# Tuning a nanobody against an Ostreococcus phosphoribosyltransferase domain

An isoleucine on a β-strand, with alanines and phenylalanines nearby, offers a binder a hydrophobic foothold on the target, a phosphoribosyltransferase domain-containing protein from Ostreococcus.

Target sequence: MNEFSVFVPVTTGAMMFASDLLRQTYVTQRTLRAELDRPYDRPVIACATCASYGDGTVSGEAKTAHAPSEATVRGKRCVIIEDIIDTGKTVVALAKELYARGAEEVAVIALMDKQARRDEACAKWMREKDMKIAAAFMCPDEFVVGYGLDYRGKYRELPFVGILKPEIFQS

Starting nanobody: QVQLQESGGGLVQPGGSLRLSCAASGSSSGFVLAGWYRQAPGKQREPVAISLSVGNTNYAEPVKGRFTISRDNAQNKVYLQMNSLKPEDTAVYYCWLLDLLTAELSWGQGTQVTVSS

Co-folded model of the target and the binder:
């Protein structure tokens, strides 16, 4: 079976996106599998909080301590759910941790992928892993708000994705 | 591998309407996100509308209030109702679908929309 069964939302930015995705997928899967008399593998949802490193060697803060446990990920196909991929450092760090905990495969689904911002080392690692990366938006505008995303601490709570007009972020 | 086929494009006068349809086949039954992009000649492909879930939609600013995305998950179809069309809406319109269970994003072949008097 080539389906993914462990879904790893990255808090906090991906919370609303992941909720909408997973609720819809869970309902659809239950309906389709029941009607088709197919085996039903309940999705596992296990959040992660990835380090925005400060000085990882100095502080030693367990910022990745909120990654899913080995018992959850071992032998499983995992999907990281992100709001924005830009440099890819967060995604690669989490993916490496999931692989270290025995994940069979790690893919990424994002609301937004800013490929022009990709760090070269991260891009190389992703290619070498043949990592599946899919995104709803390939956005040239770097300022997106709402749906858990913010701009200068504003608009995060909006229940939709908005793109700020140039007049707003010129201030 | 999901296969997507758009239909409903064509030539229409300014102020007119078109309804685009996108039929999906070969789906693993896990797709959740669907949307429409468009590409005008010489321009980059740009988002038009996205359906994040049933009842949760987002639109590019130039089409807000004029375009409506909808979907029929039972028939694996996605629609784009385009009203009050303007010449600047002229483009090839592509549908796309994201399959969460396979982590795959699929694109259609595109359908031409031309708005001209």

Numbering runs sequentially along each chain rather than by an antibody scheme. Nothing here is measured: the structures are predictions, and each outcome is a computed assessment of the interface.

At the start, the binder's CDR3 covers that isoleucine, target I109. CDR1 lies along the target's helical residues from F17 to L32, CDR2 meets target D20 and Y147, and the framework rests against target F137. Each trial mutates the incumbent, the best design so far, and is compared with it.

## Trial 1

S53->Y in CDR2 and L105->I in CDR3 leave predicted binding unchanged. The tyrosine keeps the serine's contact with target D20, reaches Q24 and hydrogen bonds to R23, while the isoleucine settles against target A134. However, binder V32 loses target L21 and T25, which may offset these gains. Neither mutation is kept.

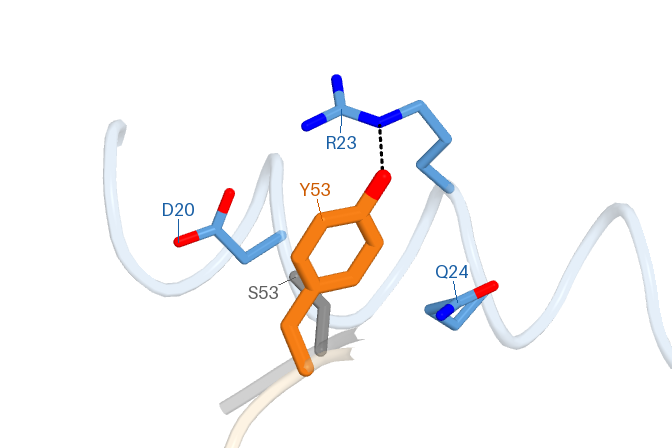
Binder S53->Y, with the old side chain in gray, the new one in orange, and target D20, R23 and Q24 in blue. Here and below, any dashes link polar atoms that lie close in one sampled model; the description keeps to bonds found in a majority of the models.

## Trial 2

With S29->I in CDR1 and N56->S in CDR2, the design ranks about the same. Either residue at position 29 touches target L32. The shorter serine at 56 gives up hydrogen bonds to target D20 and Y147, so these seem to contribute little, unless the isoleucine compensates. The incumbent stands.

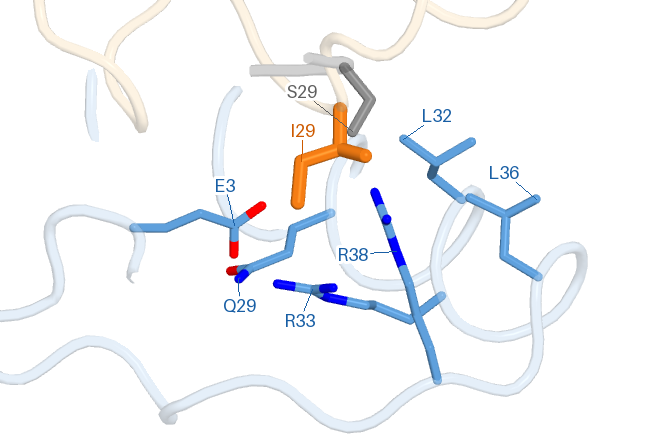
Binder S29->I, shown with target residues including Q29, L32 and R33.

## Trial 3

The CDR3 mutations L100->R and L101->P produce no real change in rank. Binder L100 originally contacts target F7, L21, T25 and I109, and L101 forms a backbone hydrogen bond with target F4. The variant docks differently, with arginine on target T28 and proline on L32. A charge suits the hydrophobic patch poorly and proline has no backbone NH, which may explain the move. The tie therefore says little about what the original pose tolerates, and both leucines stay.

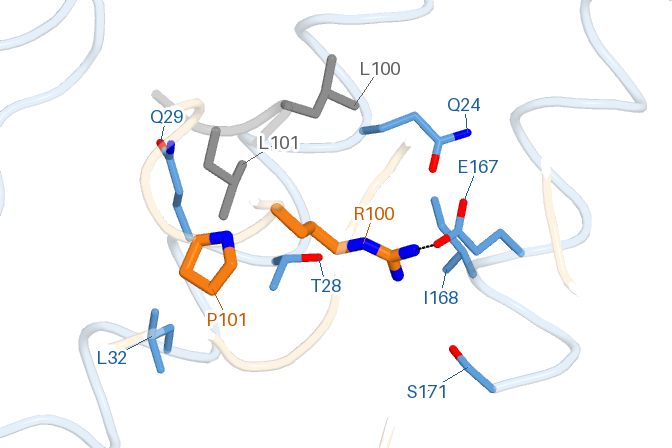
Binder L100->R and L101->P near target Q24, T28, Q29 and L32, with the old binder laid onto the new pose.

## Trial 4

S29->L in CDR1 and A103->G in CDR3 rank far worse and are discarded. The variant cannot be placed reliably, so its contacts are unknown. In the incumbent, S29 touches target L32, and A103 nestles against target F4, I109 and K132. Glycine removes that methyl group and loosens the backbone. Since position 29 accepts isoleucine in trial 2, glycine is the likelier cause.

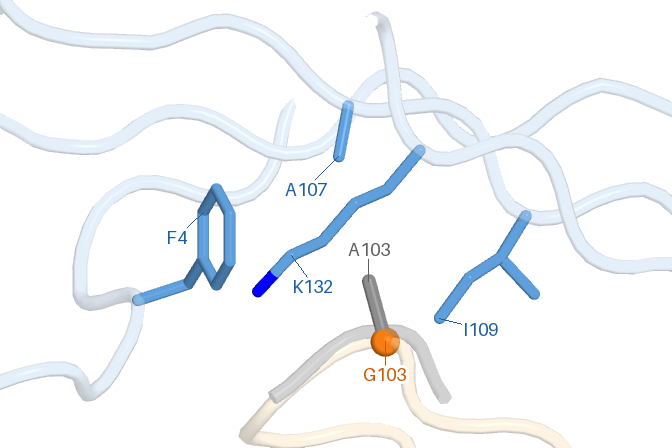
Binder A103->G among target F4, A107, I109 and K132, with the variant laid onto the earlier pose.

## Trial 5

F31->N in CDR1 and L105->K in CDR3 improve predicted binding. Where the phenylalanine has no lasting contact, the asparagine lies against target T25 and T28 and hydrogen bonds to T28, suiting this polar stretch of helix. The leucine only grazes target A134 and A135, whereas the lysine hydrogen bonds to the backbone of A135 and A136.

The pose also shifts. Binder L98 gains target A134 and A135, and binder P47 gains target F143, while binder V32 leaves the helix and L100 loses target F7. Neither mutation can be credited alone, and both enter the new incumbent.

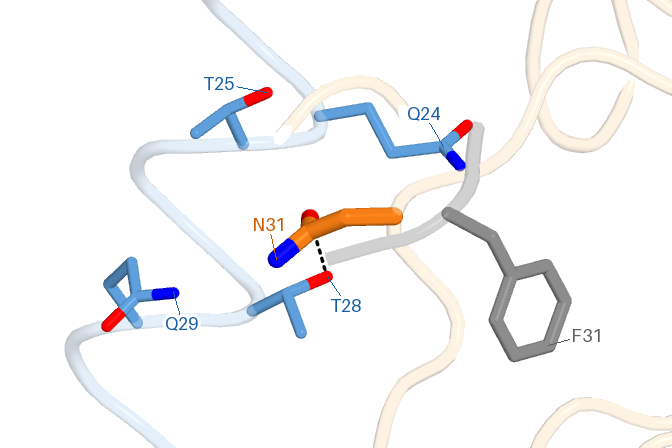
Binder F31->N beside target Q24, T25, T28 and Q29.

## Trial 6

With G55->D in CDR2 and L100->I in CDR3, predicted affinity increases. Position 55 makes no consistent contact before or after, and the isoleucine touches target L21 and I109 just as the leucine does. The pose shifts, and binder P47 loses target F143. These contacts do not explain the gain, though a better hydrophobic fit or a less flexible CDR2 is possible. Both mutations are carried forward.

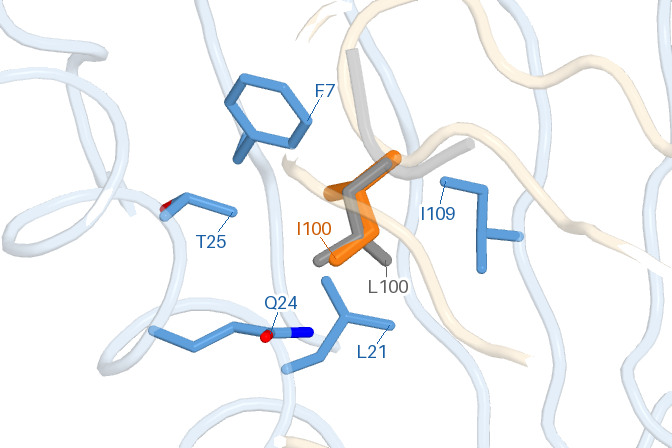
Binder L100->I, shown with target F7, L21, Q24, T25 and I109.

## Trial 7

L52->I in CDR2 and L101->R in CDR3 rank level with the incumbent. Position 52 keeps target D20 but loses F17. The arginine gives up target Q29, retains E3, F7 and the backbone bond to F4, and adds a salt bridge to E3. Its long aliphatic stem plausibly stands in for leucine. Neither mutation is adopted.

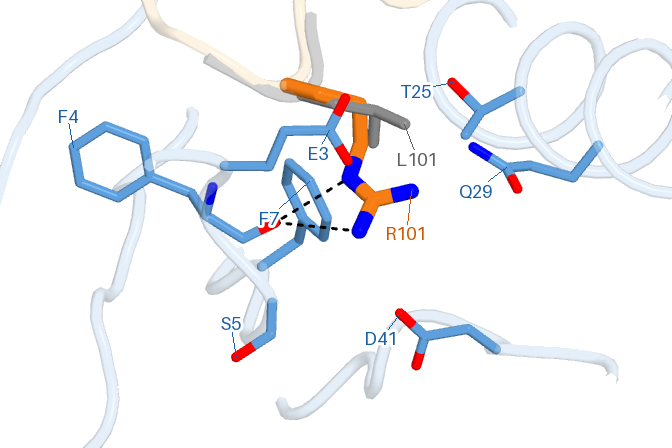
Binder L101->R, with target residues including E3, F4, F7 and Q29.

## Trial 8

After N31->L in CDR1 and S53->N in CDR2, predicted binding is unchanged. The leucine still covers target T25 and T28 but cannot make the hydrogen bond that binder N31 now forms with target Q29. Position 53 trades contact with target Q24 for hydrogen bonds to D20, and binder N58 and E61 reach target V161 and K165, respectively. Gains and losses may cancel, and the incumbent remains.

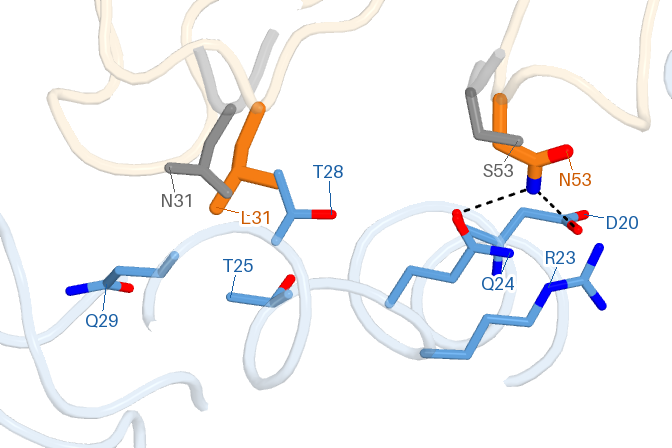
Binder N31->L and S53->N alongside target D20, R23, Q24, T25, T28 and Q29.

## Trial 9

L52->T in CDR2 and E104->S in CDR3 reduce predicted binding and are dropped. The threonine loses target F17 but hydrogen bonds to D20 and Y147. The serine forfeits the glutamate's salt bridge with target K132 and only brushes A134. Because trial 7 also loses the F17 contact without a net penalty, the missing charge pair is the more plausible cause.

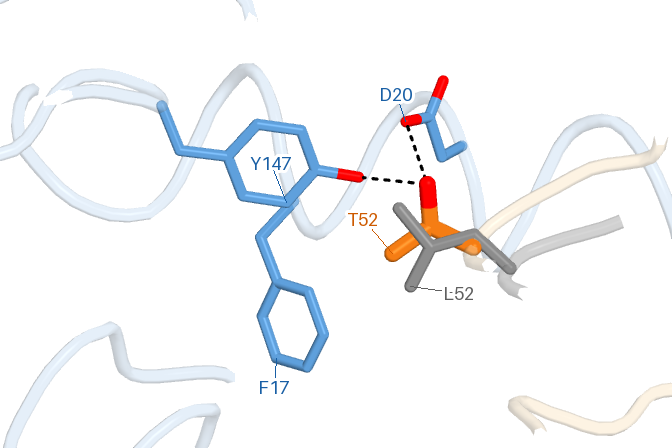
Binder L52->T beside target F17, D20 and Y147.

## Trial 10

Combining L33->I in CDR1 with A103->D in CDR3 gives a far worse rank, and the incumbent is retained. No dependable pose emerges. In the incumbent, L33 rests on target F17 and L21, and A103 on target F4 and I109. Aspartate would press a charge against that nonpolar surface. Together with trial 4, this suggests that position 103 needs a small hydrophobic side chain, although β-branching at 33 could also contribute.

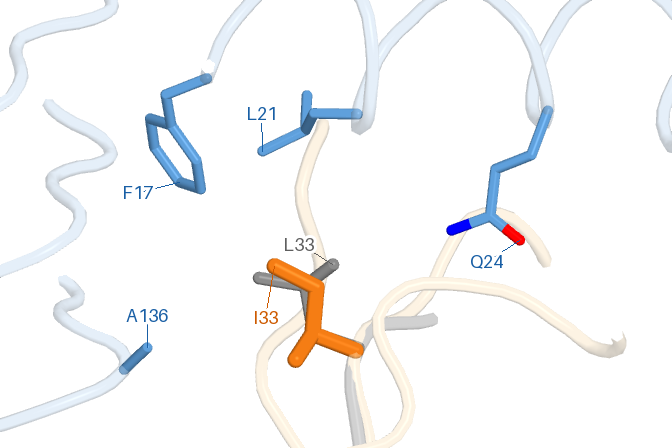
Binder L33->I near target F17, L21, Q24 and A136, with the variant laid onto the earlier pose.

## Trial 11

N58->F in CDR2 and E104->D in CDR3 leave predicted affinity about where it is. The asparagine scarcely reaches the target, while the phenylalanine contacts target F137, V161 and I163. Among other changes, binder K105 loses its bond to target A136. The aspartate preserves the salt bridge to target K132, consistent with charge mattering more than length here. The pair is not kept.

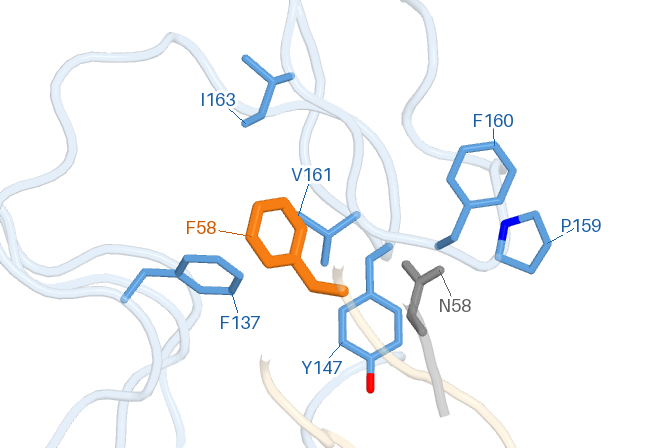
Binder N58->F among target F137, Y147, P159, F160, V161 and I163.

## Trial 12

The CDR2 pair L52->Y and V54->A ties with the incumbent, which stays. Tyrosine contacts target F17 and D20 as leucine does, and alanine loses only a glancing touch on target Q24. The pose shifts, bringing binder W96 against target F137 and perhaps making room for the larger ring.

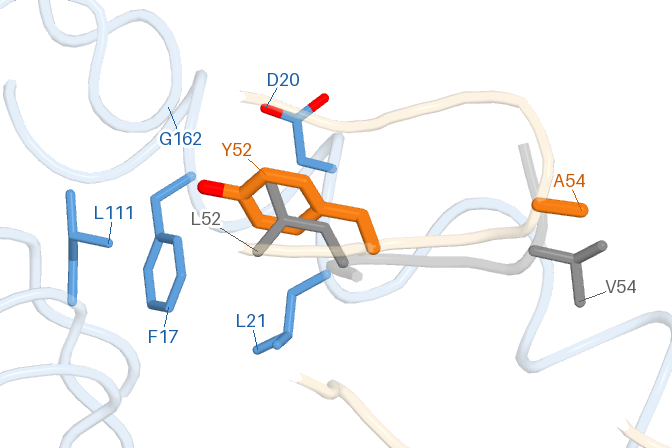
Binder L52->Y and V54->A, shown with target F17, D20, L21, L111 and G162.

## Trial 13

With S28->G in CDR1 and Y59->W in CDR2, predicted affinity decreases, so neither is retained. Position 28 has no stable contact in either form, and position 59 merely skims the target, at Y147 before and V161 after. The contacts offer no clear explanation, though either mutation might alter loop conformation.

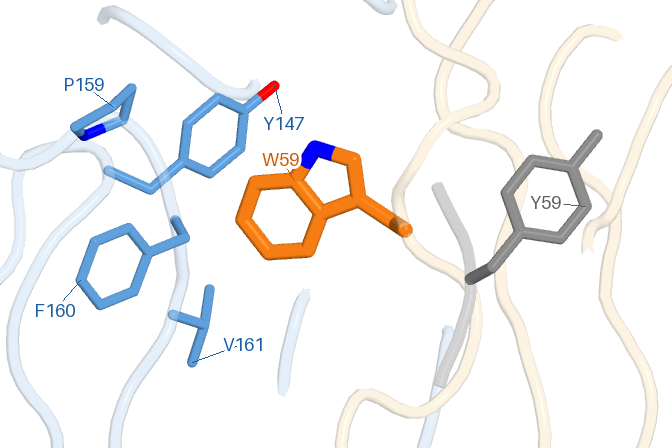
Binder Y59->W near target Y147, P159, F160 and V161.

## Trial 14

L52->V and Y59->M, both in CDR2, make no appreciable difference to the rank. Valine maintains contact with target F17 and D20, and methionine finds no steady partner. The tyrosine at 59 thus appears dispensable, pointing to tryptophan's bulk or the glycine at 28 in trial 13. The incumbent holds.

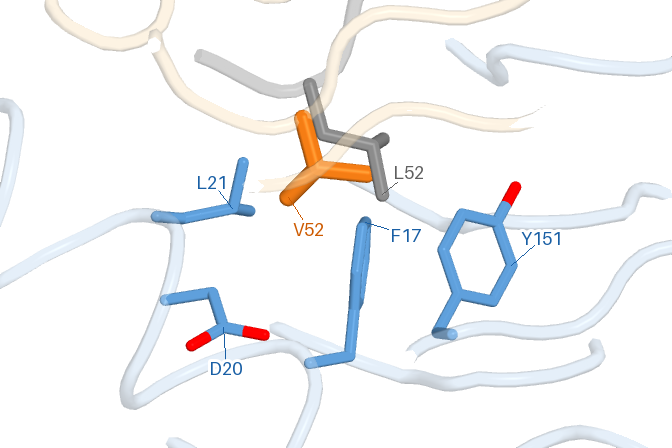
Binder L52->V beside target F17, D20, L21 and Y151.

## Trial 15

For S53->N in CDR2 with L101->G in CDR3, predicted binding is unchanged. Glycine sheds the contacts with target E3, F7 and Q29 but keeps the backbone bond to F4. The asparagine leaves target Q24 to hydrogen bond with R23 and the D20 backbone, and binder D55 gains a salt bridge to target R23. Either the leucine side chain matters little or these polar contacts compensate. Neither mutation is kept.

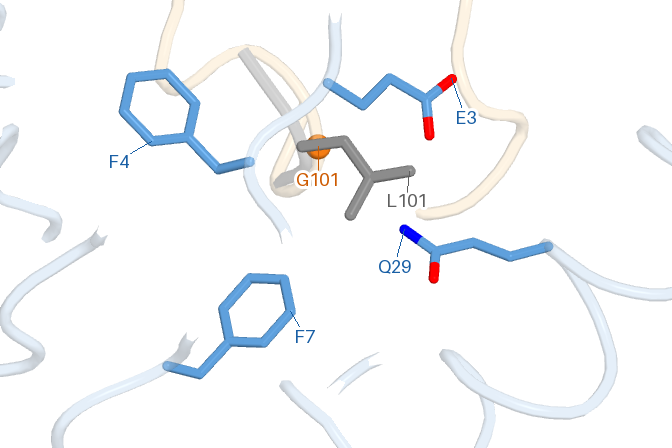
Binder L101->G, shown with target E3, F4, F7 and Q29.

## The resulting design

The best design comes from trial 6 and carries F31->N, G55->D, L100->I and L105->K. It ranks far better than the start, and its interface is predicted with confidence.

Final sequence: QVQLQESGGGLVQPGGSLRLSCAASGSSSGNVLAGWYRQAPGKQREPVAISLSVDNTNYAEPVKGRFTISRDNAQNKVYLQMNSLKPEDTAVYYCWLLDILTAEKSWGQGTQVTVSS

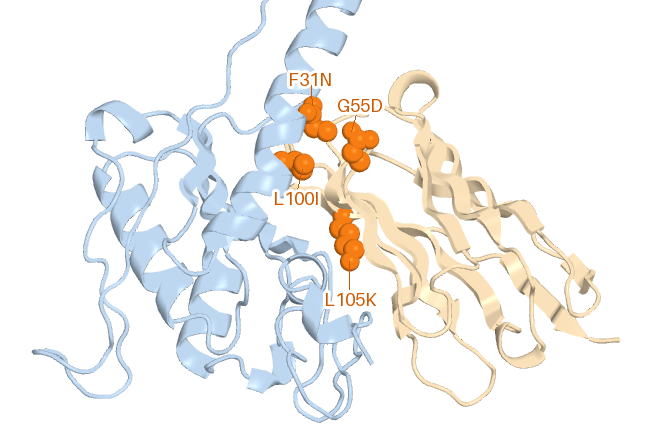
The final complex, with the target in pale blue, the binder in pale orange, and side chains that differ from the start as orange spheres.

## What this target wants from a binder

The predictions favor a hydrophobic CDR3 core, with binder L98, I100 and a small A103 gathered around target I109. Binder L33 extends this surface over target F17 and L21, while binder P47, I50 and W96 cover target A136 and F137.

Around the core, they favor an acidic residue at binder position 104 facing target K132 and a backbone bond from position 101 to target F4. Hydrogen-bonding N31 and K105 in the binder are favored as a pair, as are D55 and I100. Binder position 52 accepts varied hydrophobic side chains, and 53 and 101 are also permissive, but extra contacts at these edges bring no net predicted gain.

The changes to avoid are glycine or aspartate at binder position 103 and loss of the negative charge at 104, with caution also over L33->I and the pairing of S28->G with Y59->W. Because the mutations come in pairs, each single-position preference remains an inference.